The surface this antibody covers is mostly helical. It belongs to a bacterial 4-carboxymuconolactone decarboxylase, and it runs from a helix near the N terminus, across a few short loops, to the C-terminal end of the chain. Arginines and lysines are plentiful here, mixed with acidic side chains and nonpolar patches.

The target sequence is: MDKDTYDRGLTMRRKVLGEEYVDRALKSADDFNRDFQRIVTQYCWGETWGDDTLSPRERSILNLGMIAALGKMEEFQTHVRGALRNGLTPNEIRAVLTQIAIYCGIPVGVDCFRIAKTVLGEAKAR

We start from this Fv, made of a VH and a VL domain: VH: QVQLVESGGGVVQPGRSLRLSCAASGFNFSYTQMHWVRQAPGKGLEWVALIPAVLEEEYYSDSVKGRFTISRDNSKNTLYLQLKSLRPDDTAVYYCVGLQNSDNGEALAHWGQGTLVTVSS VL: DIQMTQSPSSLSASIGDRVTITCRASRHIYKYFNWYQHKPGRAPKLLIYEASKLHAGVPSRFSGSGSGTDFTFTISSLQPEDFATYYCQQSFSDRWAFGGGTKVDIK

A model of the two together, with the target as the first chain:
Amino acid sequence: MDKDTYDRGLTMRRKVLGEEYVDRALKSADDFNRDFQRIVTQYCWGETWGDDTLSPRERSILNLGMIAALGKMEEFQTHVRGALRNGLTPNEIRAVLTQIAIYCGIPVGVDCFRIAKTVLGEAKAR
Amino acid sequence: QVQLVESGGGVVQPGRSLRLSCAASGFNFSYTQMHWVRQAPGKGLEWVALIPAVLEEEYYSDSVKGRFTISRDNSKNTLYLQLKSLRPDDTAVYYCVGLQNSDNGEALAHWGQGTLVTVSS
Amino acid sequence: DIQMTQSPSSLSASIGDRVTITCRASRHIYKYFNWYQHKPGRAPKLLIYEASKLHAGVPSRFSGSGSGTDFTFTISSLQPEDFATYYCQQSFSDRWAFGGGTKVDIK
């Protein structure tokens, strides 16, 4: 394992997804999934997200589309928060969800809008 | 025409509390991540705290965590910093700062003129 | 946390000199790295963001380079208005940090 790539991947993962969320996921790791968590942190976050050919905001837009198409709604919610952390506005989130609804189907769009409203509603409580 | 105007600074005794305010105009405050940065006399710039535009995820430097609270009121375009349990080494000019987002980074592009907090007996 | 080590802490230079300031991060920070100018009695100013991009209105004599852990700031020909303190800063972690600053004085 490349420790330098892992360490910068951990910081990138925390920056995009949030420190509390990531720390909770890593603290729950055990002998069964610890190596998998290292692979995710090093290769996904250290190497892929660390490659500046696409910006973090562009990668968040892409991930929202792919995750929605796969029906992975828990990860979709996490990545809506990540997109907001990467600077997407609520209007931009809405545009992404509309694109998803057109290309993935209305039922997928309905799920994505419901989840995004929940995340945005939590923020507006301020 | 971006403007950030800090207020609420003054002279206070150690252990007391103070609230700083920052009135923002000329940009979309509700979509802007906001920061506080301070400079003690004869010292360099020190990052203090940030508050995201949308998410409830405030972050603090270790020197102020547990004593200071950053908050915002988007309906009033106002950023706040509540300073509790003040110490003499909290004496500084406090700057209200707005973030400029970019594709691959984040930068402190919009600065107020600062408000002086002096903590002395 | 990510610490920023800036050098030198001060330097003296003449108008027209080339001035170089370096900053090292304790961990890899990609290009989430900025340079600021601060004059006494004034608010700090952003000069360079993303390690090398000039902020709007910044003269082209200012430049930045680097990525990862080692970053360099250069003034190609020092002008009278450039006597100030310069700070590097990382924005990669959730807890941001400035370098210790470099005071540029007239020789």

Every structure and effect we discuss comes from computer prediction, and none has been confirmed by experiment. Numbering runs sequentially along each chain rather than following an antibody scheme. Binder residues carry the label VH or VL, and all others belong to the target. We compare each mutant with the running best, which at first is the starting design.

## Mutant 1: VH Glu56Ile

We begin in CDR-H2, where VH Glu56 rests against Arg126, the target's C-terminal residue. We replace the acid with a nonpolar isoleucine. Predicted binding is essentially unchanged.

The isoleucine only grazes Glu122 and Arg126. VH Arg72 in the framework now leans on Arg126, while VL Tyr32 loses touch with Met12. A negative charge here seems to contribute little, even beside an arginine, and we keep the starting design.

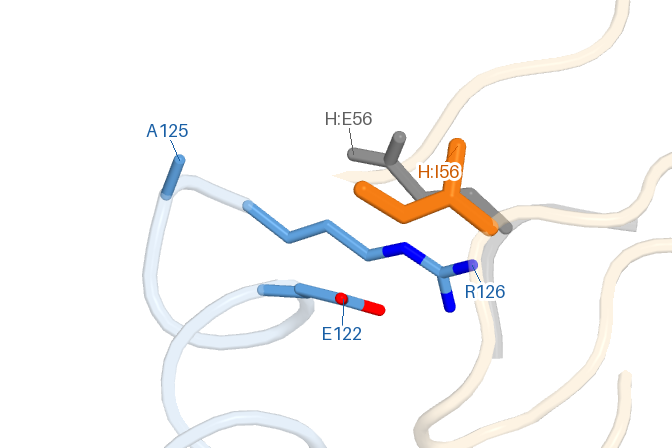
VH Glu56Ile is shown near Glu122 and Arg126, with the old side chain in gray, the new one in orange and target residues in blue. Dashes in these pictures mark polar contacts in a single prediction; the discussion ignores those that don't recur across predictions.

## Mutant 2: VH Val54Ile and Glu56Gly

In the same loop, VH Val54 sits against Leu84 and Ala123. We enlarge it to isoleucine and also remove the side chain of VH Glu56, the neighbor of Arg126. This mutant is a poorer predicted binder, so we set it aside.

The isoleucine keeps Leu84 but loses Ala123, and the glycine makes a backbone hydrogen bond to Arg126. VH Pro52 and VH Leu55 lose their own backbone bonds to that arginine, and VH Leu55 trades Arg85 for Ala123. VH Glu57 also comes close to the like-charged Glu20. Extra bulk or extra flexibility may have shifted the loop, but we cannot tell which substitution is responsible.

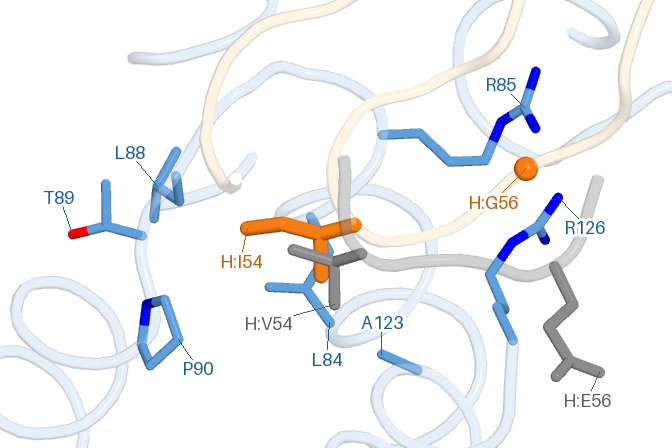
VH Val54Ile and Glu56Gly are shown with Leu84, Arg85, Ala123 and Arg126.

## Mutant 3: VH Asp103Ser

Over in CDR-H3, VH Asp103 makes no consistent contact with the target. We try a small, neutral serine, and predicted binding stays about where it was.

The serine brushes Ser55 and Arg57. With little contact before or after, there is probably little to gain or lose, and the running best stands.

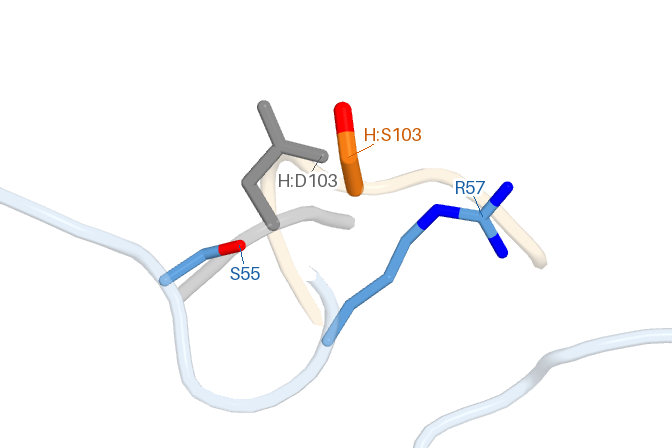
VH Asp103Ser is shown beside Ser55 and Arg57.

## Mutant 4: VH Asp103Glu and Glu106Val

Now we lengthen the unengaged VH Asp103 to glutamate, and put valine in place of VH Glu106, which forms a salt bridge with Lys15. Together they leave predicted binding much the same.

The new glutamate just reaches Arg57, and the valine finds no regular partner. The lost salt bridge seems dispensable, perhaps because an exposed ion pair gains little over hydrated charges, although the two substitutions could offset each other. Neither is kept.

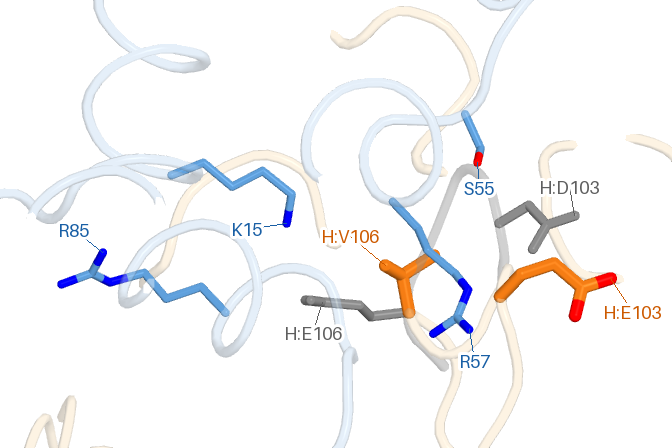
VH Asp103Glu and Glu106Val are shown with Lys15, Ser55 and Arg57.

## Mutant 5: VH Tyr31His

In CDR-H1, VH Tyr31 lies against Thr89 and Pro90. Histidine offers a smaller, more polar ring. We see no real change in predicted binding.

The histidine holds Pro90 and gives up Thr89. Elsewhere, VL Lys31 gains a salt bridge with Asp52, and VH Glu56 leaves Arg126. Either ring appears adequate against the proline, and we stay with tyrosine.

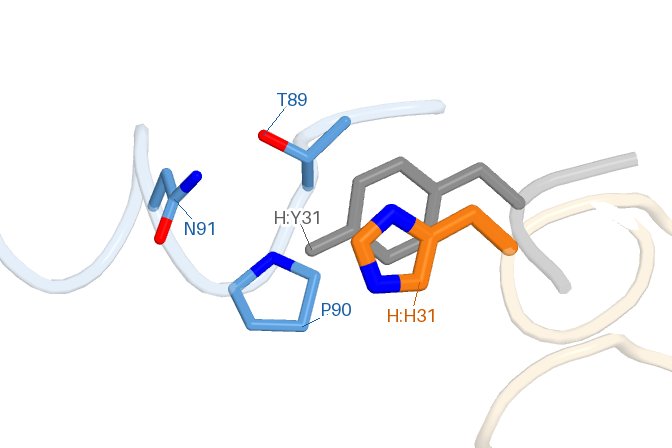
VH Tyr31His is shown next to Thr89 and Pro90.

## Mutant 6: VL Phe92Trp

We turn to CDR-L3, where VL Phe92 covers Thr11, Met12 and Lys15 on the N-terminal helix. We enlarge the ring to tryptophan. Predicted binding is effectively unchanged.

Tryptophan covers the same residues and adds a backbone hydrogen bond to Lys15. However, VL Tyr30 loses its contact with Arg8 and its hydrogen bond to the Gly46 backbone, and there are small shifts around CDR-H2. The helix seems to accept either aromatic, with gains and losses roughly cancelling, so phenylalanine remains.

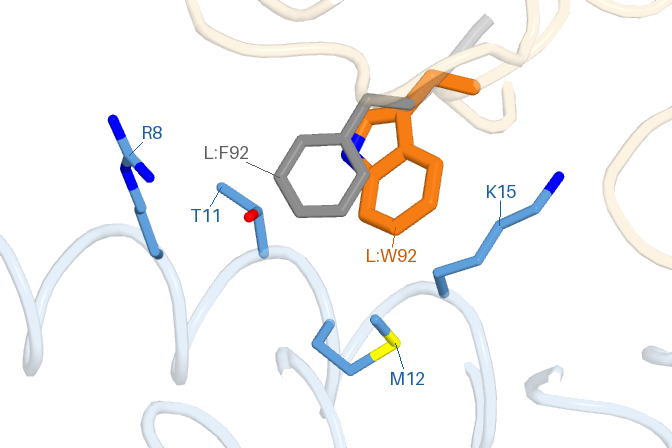
VL Phe92Trp is shown with Arg8, Thr11, Met12 and Lys15.

## Mutant 7: VH Glu56Asp

We return to VH Glu56, beside Arg126, this time keeping its charge and shortening it to aspartate. The mutant is neither a better nor a poorer predicted binder.

The aspartate switches partners, lying against Lys124 and forming a salt bridge with it. Since glutamate, aspartate and isoleucine fare alike, this position probably gains little from any particular pairing with the target's tail. The running best stays as it is.

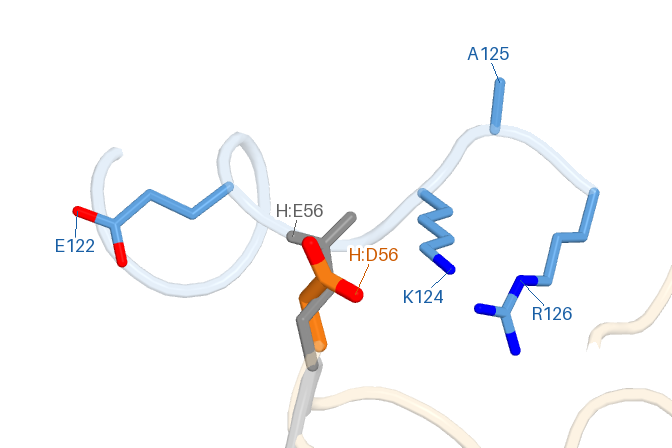
VH Glu56Asp is shown near Lys124 and Arg126.

## Mutant 8: VH Asp103Trp and VL Tyr30Glu

Here VH Asp103, which has no regular partner, becomes a bulky tryptophan. We also put glutamate in place of VL Tyr30, a CDR-L1 residue that nestles against Arg8, Met12 and Gly50 and hydrogen bonds to the Gly46 backbone. Predicted binding is sharply reduced, and we discard the pair.

The prediction no longer places the antibody with confidence, so we have no new contacts to read. Losing the tyrosine is a plausible cause, because glutamate cannot supply its broad ring and would put a charge beside a methionine. But tryptophan is much larger than the other residues tried at VH 103, and it could be disruptive too.

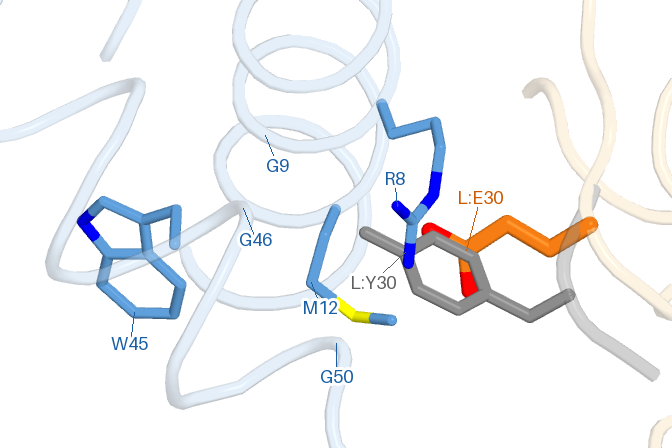
VL Tyr30Glu is shown with Arg8, Met12, Gly46 and Gly50.

## Mutant 9: VL Ser93His

VL Ser93 in CDR-L3 makes only glancing contact with Thr11. With histidine in its place, predicted binding holds roughly steady.

The larger side chain still only skims Thr11. VL Lys31 pairs with Asp52, and VL Tyr32 slips off Met12. This position appears too peripheral for a ring to help, and we keep the serine.

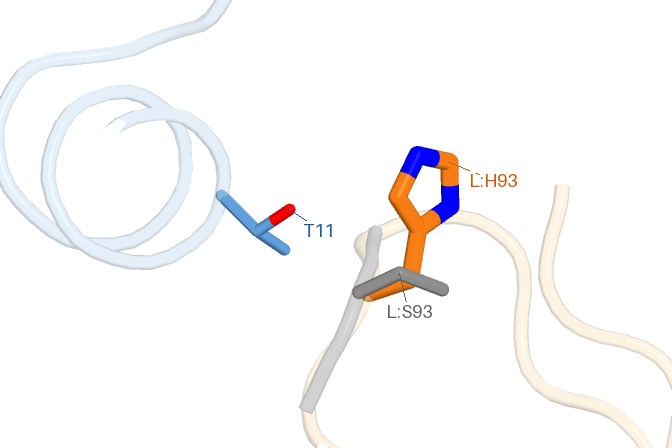
VL Ser93His is shown beside Thr11.

## Mutant 10: VL Arg27Asp

VL Arg27 in CDR-L1 also lies just within reach of Thr11. We reverse its charge with aspartate, which makes no appreciable difference to predicted binding.

Contact with Thr11 stays faint. VL His28 loses its hydrogen bond to Arg8, VL Tyr30 moves its backbone partner from Gly46 to Arg8, and VL Tyr32 leaves Met12. The loop seems able to absorb these adjustments, and we do not carry the substitution forward.

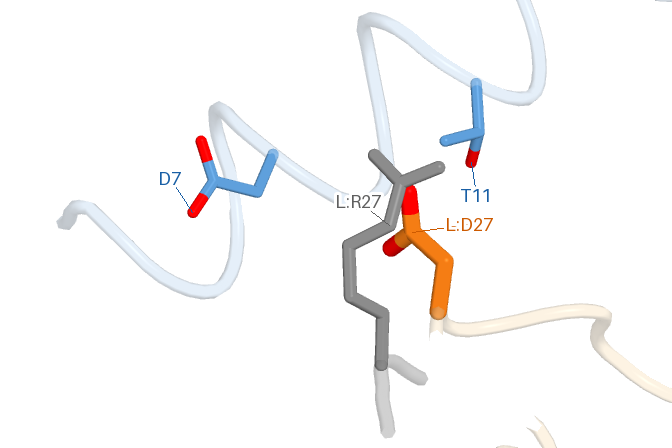
VL Arg27Asp is shown with Asp7 and Thr11.

## Mutant 11: VH Asn104Tyr

Back in CDR-H3, VH Asn104 has no lasting contact with the target. We give it the longer reach of tyrosine. Predicted binding comes out about the same.

The tyrosine lies along Asp52, Ser55 and Pro56 and hydrogen bonds to the Asp52 backbone. VH Tyr31 picks up Asn91 and VL Lys31 pairs with Asp52, but VL Tyr30 loses its bond to Gly46 and VL Tyr32 loses Met12. Those losses may offset the gains, which reminds us that added contacts need not improve a design. We keep the asparagine.

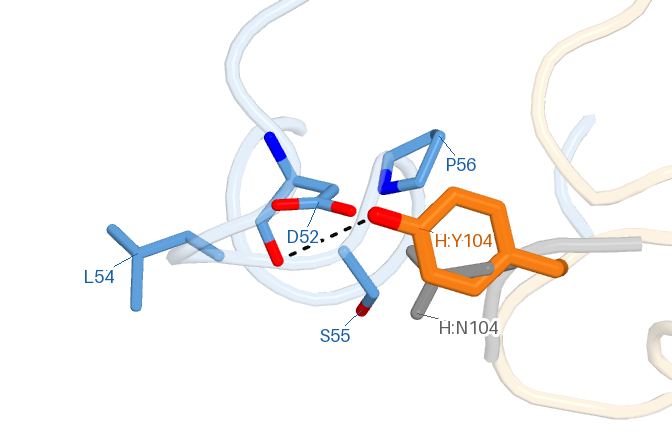
VH Asn104Tyr is shown with Asp52, Ser55 and Pro56.

## Mutant 12: VL Tyr32Phe

VL Tyr32 in CDR-L1 rests on Met12 and Lys15. Changing it to phenylalanine removes only the hydroxyl. Predicted binding is improved, and this mutant becomes the running best.

The ring keeps both partners and now reaches Pro56 as well. Methionine, proline and the carbon chain of lysine make a largely nonpolar setting. A hydroxyl is costly to bury without a hydrogen bond partner, so the plain ring probably settles in more easily.

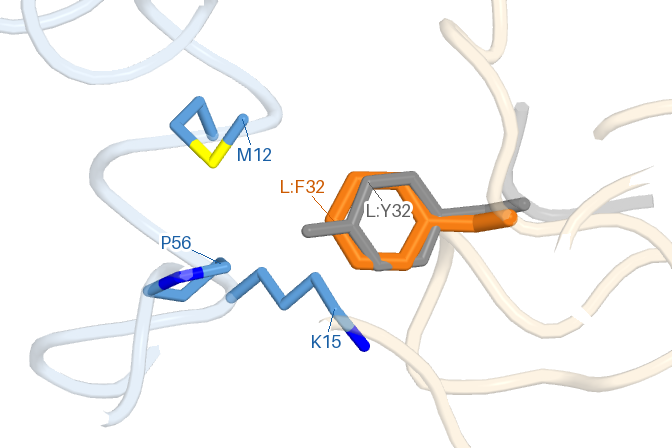
VL Tyr32Phe is shown among Met12, Lys15 and Pro56.

## Mutant 13: VL Asp94Asn

With VL Phe32 in place, we look at VL Asp94 in CDR-L3. It forms a salt bridge with Arg85 but also sits close to the negatively charged Glu19. We swap it for asparagine, which is similar in shape and neutral. The result is a better predicted binder, and we adopt it as the running best.

The asparagine gives up the salt bridge, lies against Glu19 and hydrogen bonds to it. VH Tyr59 also meets Glu19 and VL Phe92 reaches Arg8, although VL Arg95 approaches the like-charged Arg14. Turning a repulsion into a hydrogen bond is likely worth more here than the lost ion pair.

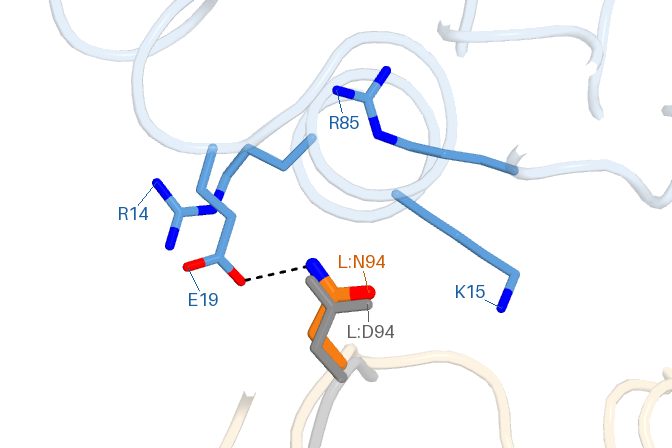
VL Asp94Asn is shown with Arg14, Glu19 and Arg85.

## Mutant 14: VH Ile51Val and Tyr59His

In CDR-H2, VH Ile51 touches Arg126 and VH Tyr59 leans on Glu19. We shrink them to valine and histidine. Against the running best, predicted binding is about level.

Histidine maintains the Glu19 contact, while valine scarcely reaches Arg126. VH Ser30 gains Lys124 and VH Tyr31 moves from Thr89 to Leu120, but VH Val54 loses Ala123 and VH Leu55 loses Arg85. This looks like an even exchange, and we keep neither substitution.

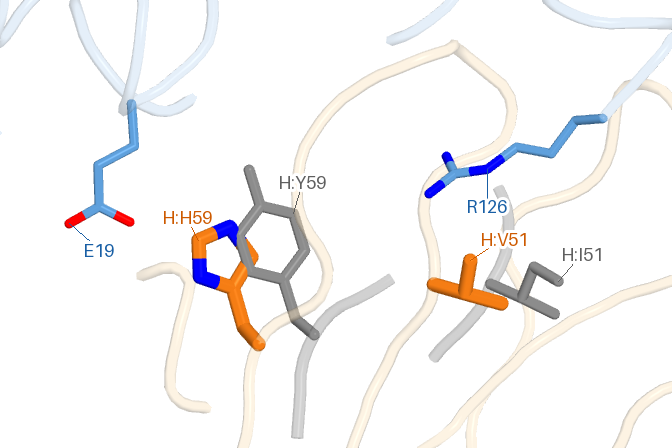
VH Ile51Val and Tyr59His are shown with Glu19 and Arg126.

## Mutant 15: VH Pro52Asn and Glu58Thr

VH Pro52 makes a backbone hydrogen bond to Arg126, which VH Glu58 only brushes. We change these CDR-H2 residues to asparagine and threonine. The pair improves predicted binding and gives us a new running best.

The asparagine lightly touches Arg85, and the threonine has no consistent partner, so their own contacts do not explain the gain. Elsewhere, VH Val54 moves from Ala123 to Pro90, and VH Asp103 gains a backbone hydrogen bond to Ser55. Removing the rigid proline may let the loop reseat, but we cannot credit either substitution alone.

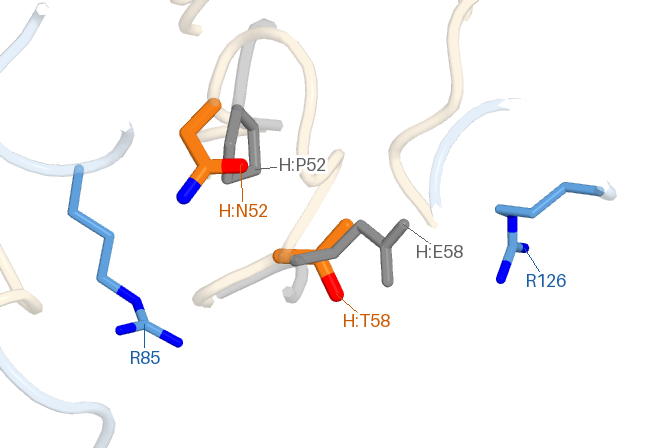
VH Pro52Asn and Glu58Thr are shown with Arg85 and Arg126.

## The design we end with

The overall best carries VL Tyr32Phe, VL Asp94Asn, VH Pro52Asn and VH Glu58Thr. It is a far better predicted binder than the starting design, and its interface is modelled with confidence.

Its sequence is: VH: QVQLVESGGGVVQPGRSLRLSCAASGFNFSYTQMHWVRQAPGKGLEWVALINAVLEETYYSDSVKGRFTISRDNSKNTLYLQLKSLRPDDTAVYYCVGLQNSDNGEALAHWGQGTLVTVSS VL: DIQMTQSPSSLSASIGDRVTITCRASRHIYKFFNWYQHKPGRAPKLLIYEASKLHAGVPSRFSGSGSGTDFTFTISSLQPEDFATYYCQQSFSNRWAFGGGTKVDIK

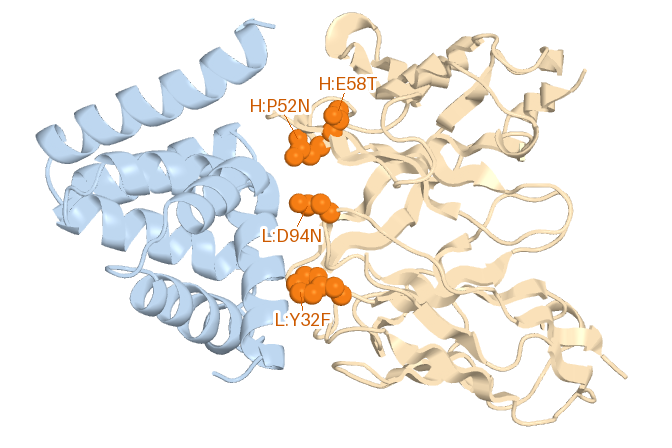
The final complex is shown with the target in pale blue, the binder in pale orange and the side chains that differ from the start as orange spheres.

## What this target wants

The predictions favor aromatic rings around Met12. VL Tyr30 spans Arg8, Met12 and Gly50 while bonding to the Gly46 backbone, and VL 92 covers the same helix with either phenylalanine or tryptophan. At VL 32, between Met12 and Pro56, they prefer phenylalanine to tyrosine. Beside Glu19, they favor a neutral hydrogen bond donor at VL 94 over an acid, even at the price of a salt bridge.

On the VH side, the favored design sets nonpolar Val54 and Leu55 against the target's Leu84, with VH Glu57 paired to Arg85 and a ring at VH 31 against Pro90. VH Asn52 and VH Thr58 are supported only as a pair. Contacts with Arg126 appear dispensable, and changing the charge at VH 56 or VL 27 brings no predicted benefit.

Finally, the predictions argue against combining VH Val54Ile with VH Glu56Gly, and strongly against combining VL Tyr30Glu with VH Asp103Trp. What they favor is nonpolar cover for Met12 and Leu84, and a complementary partner for Glu19.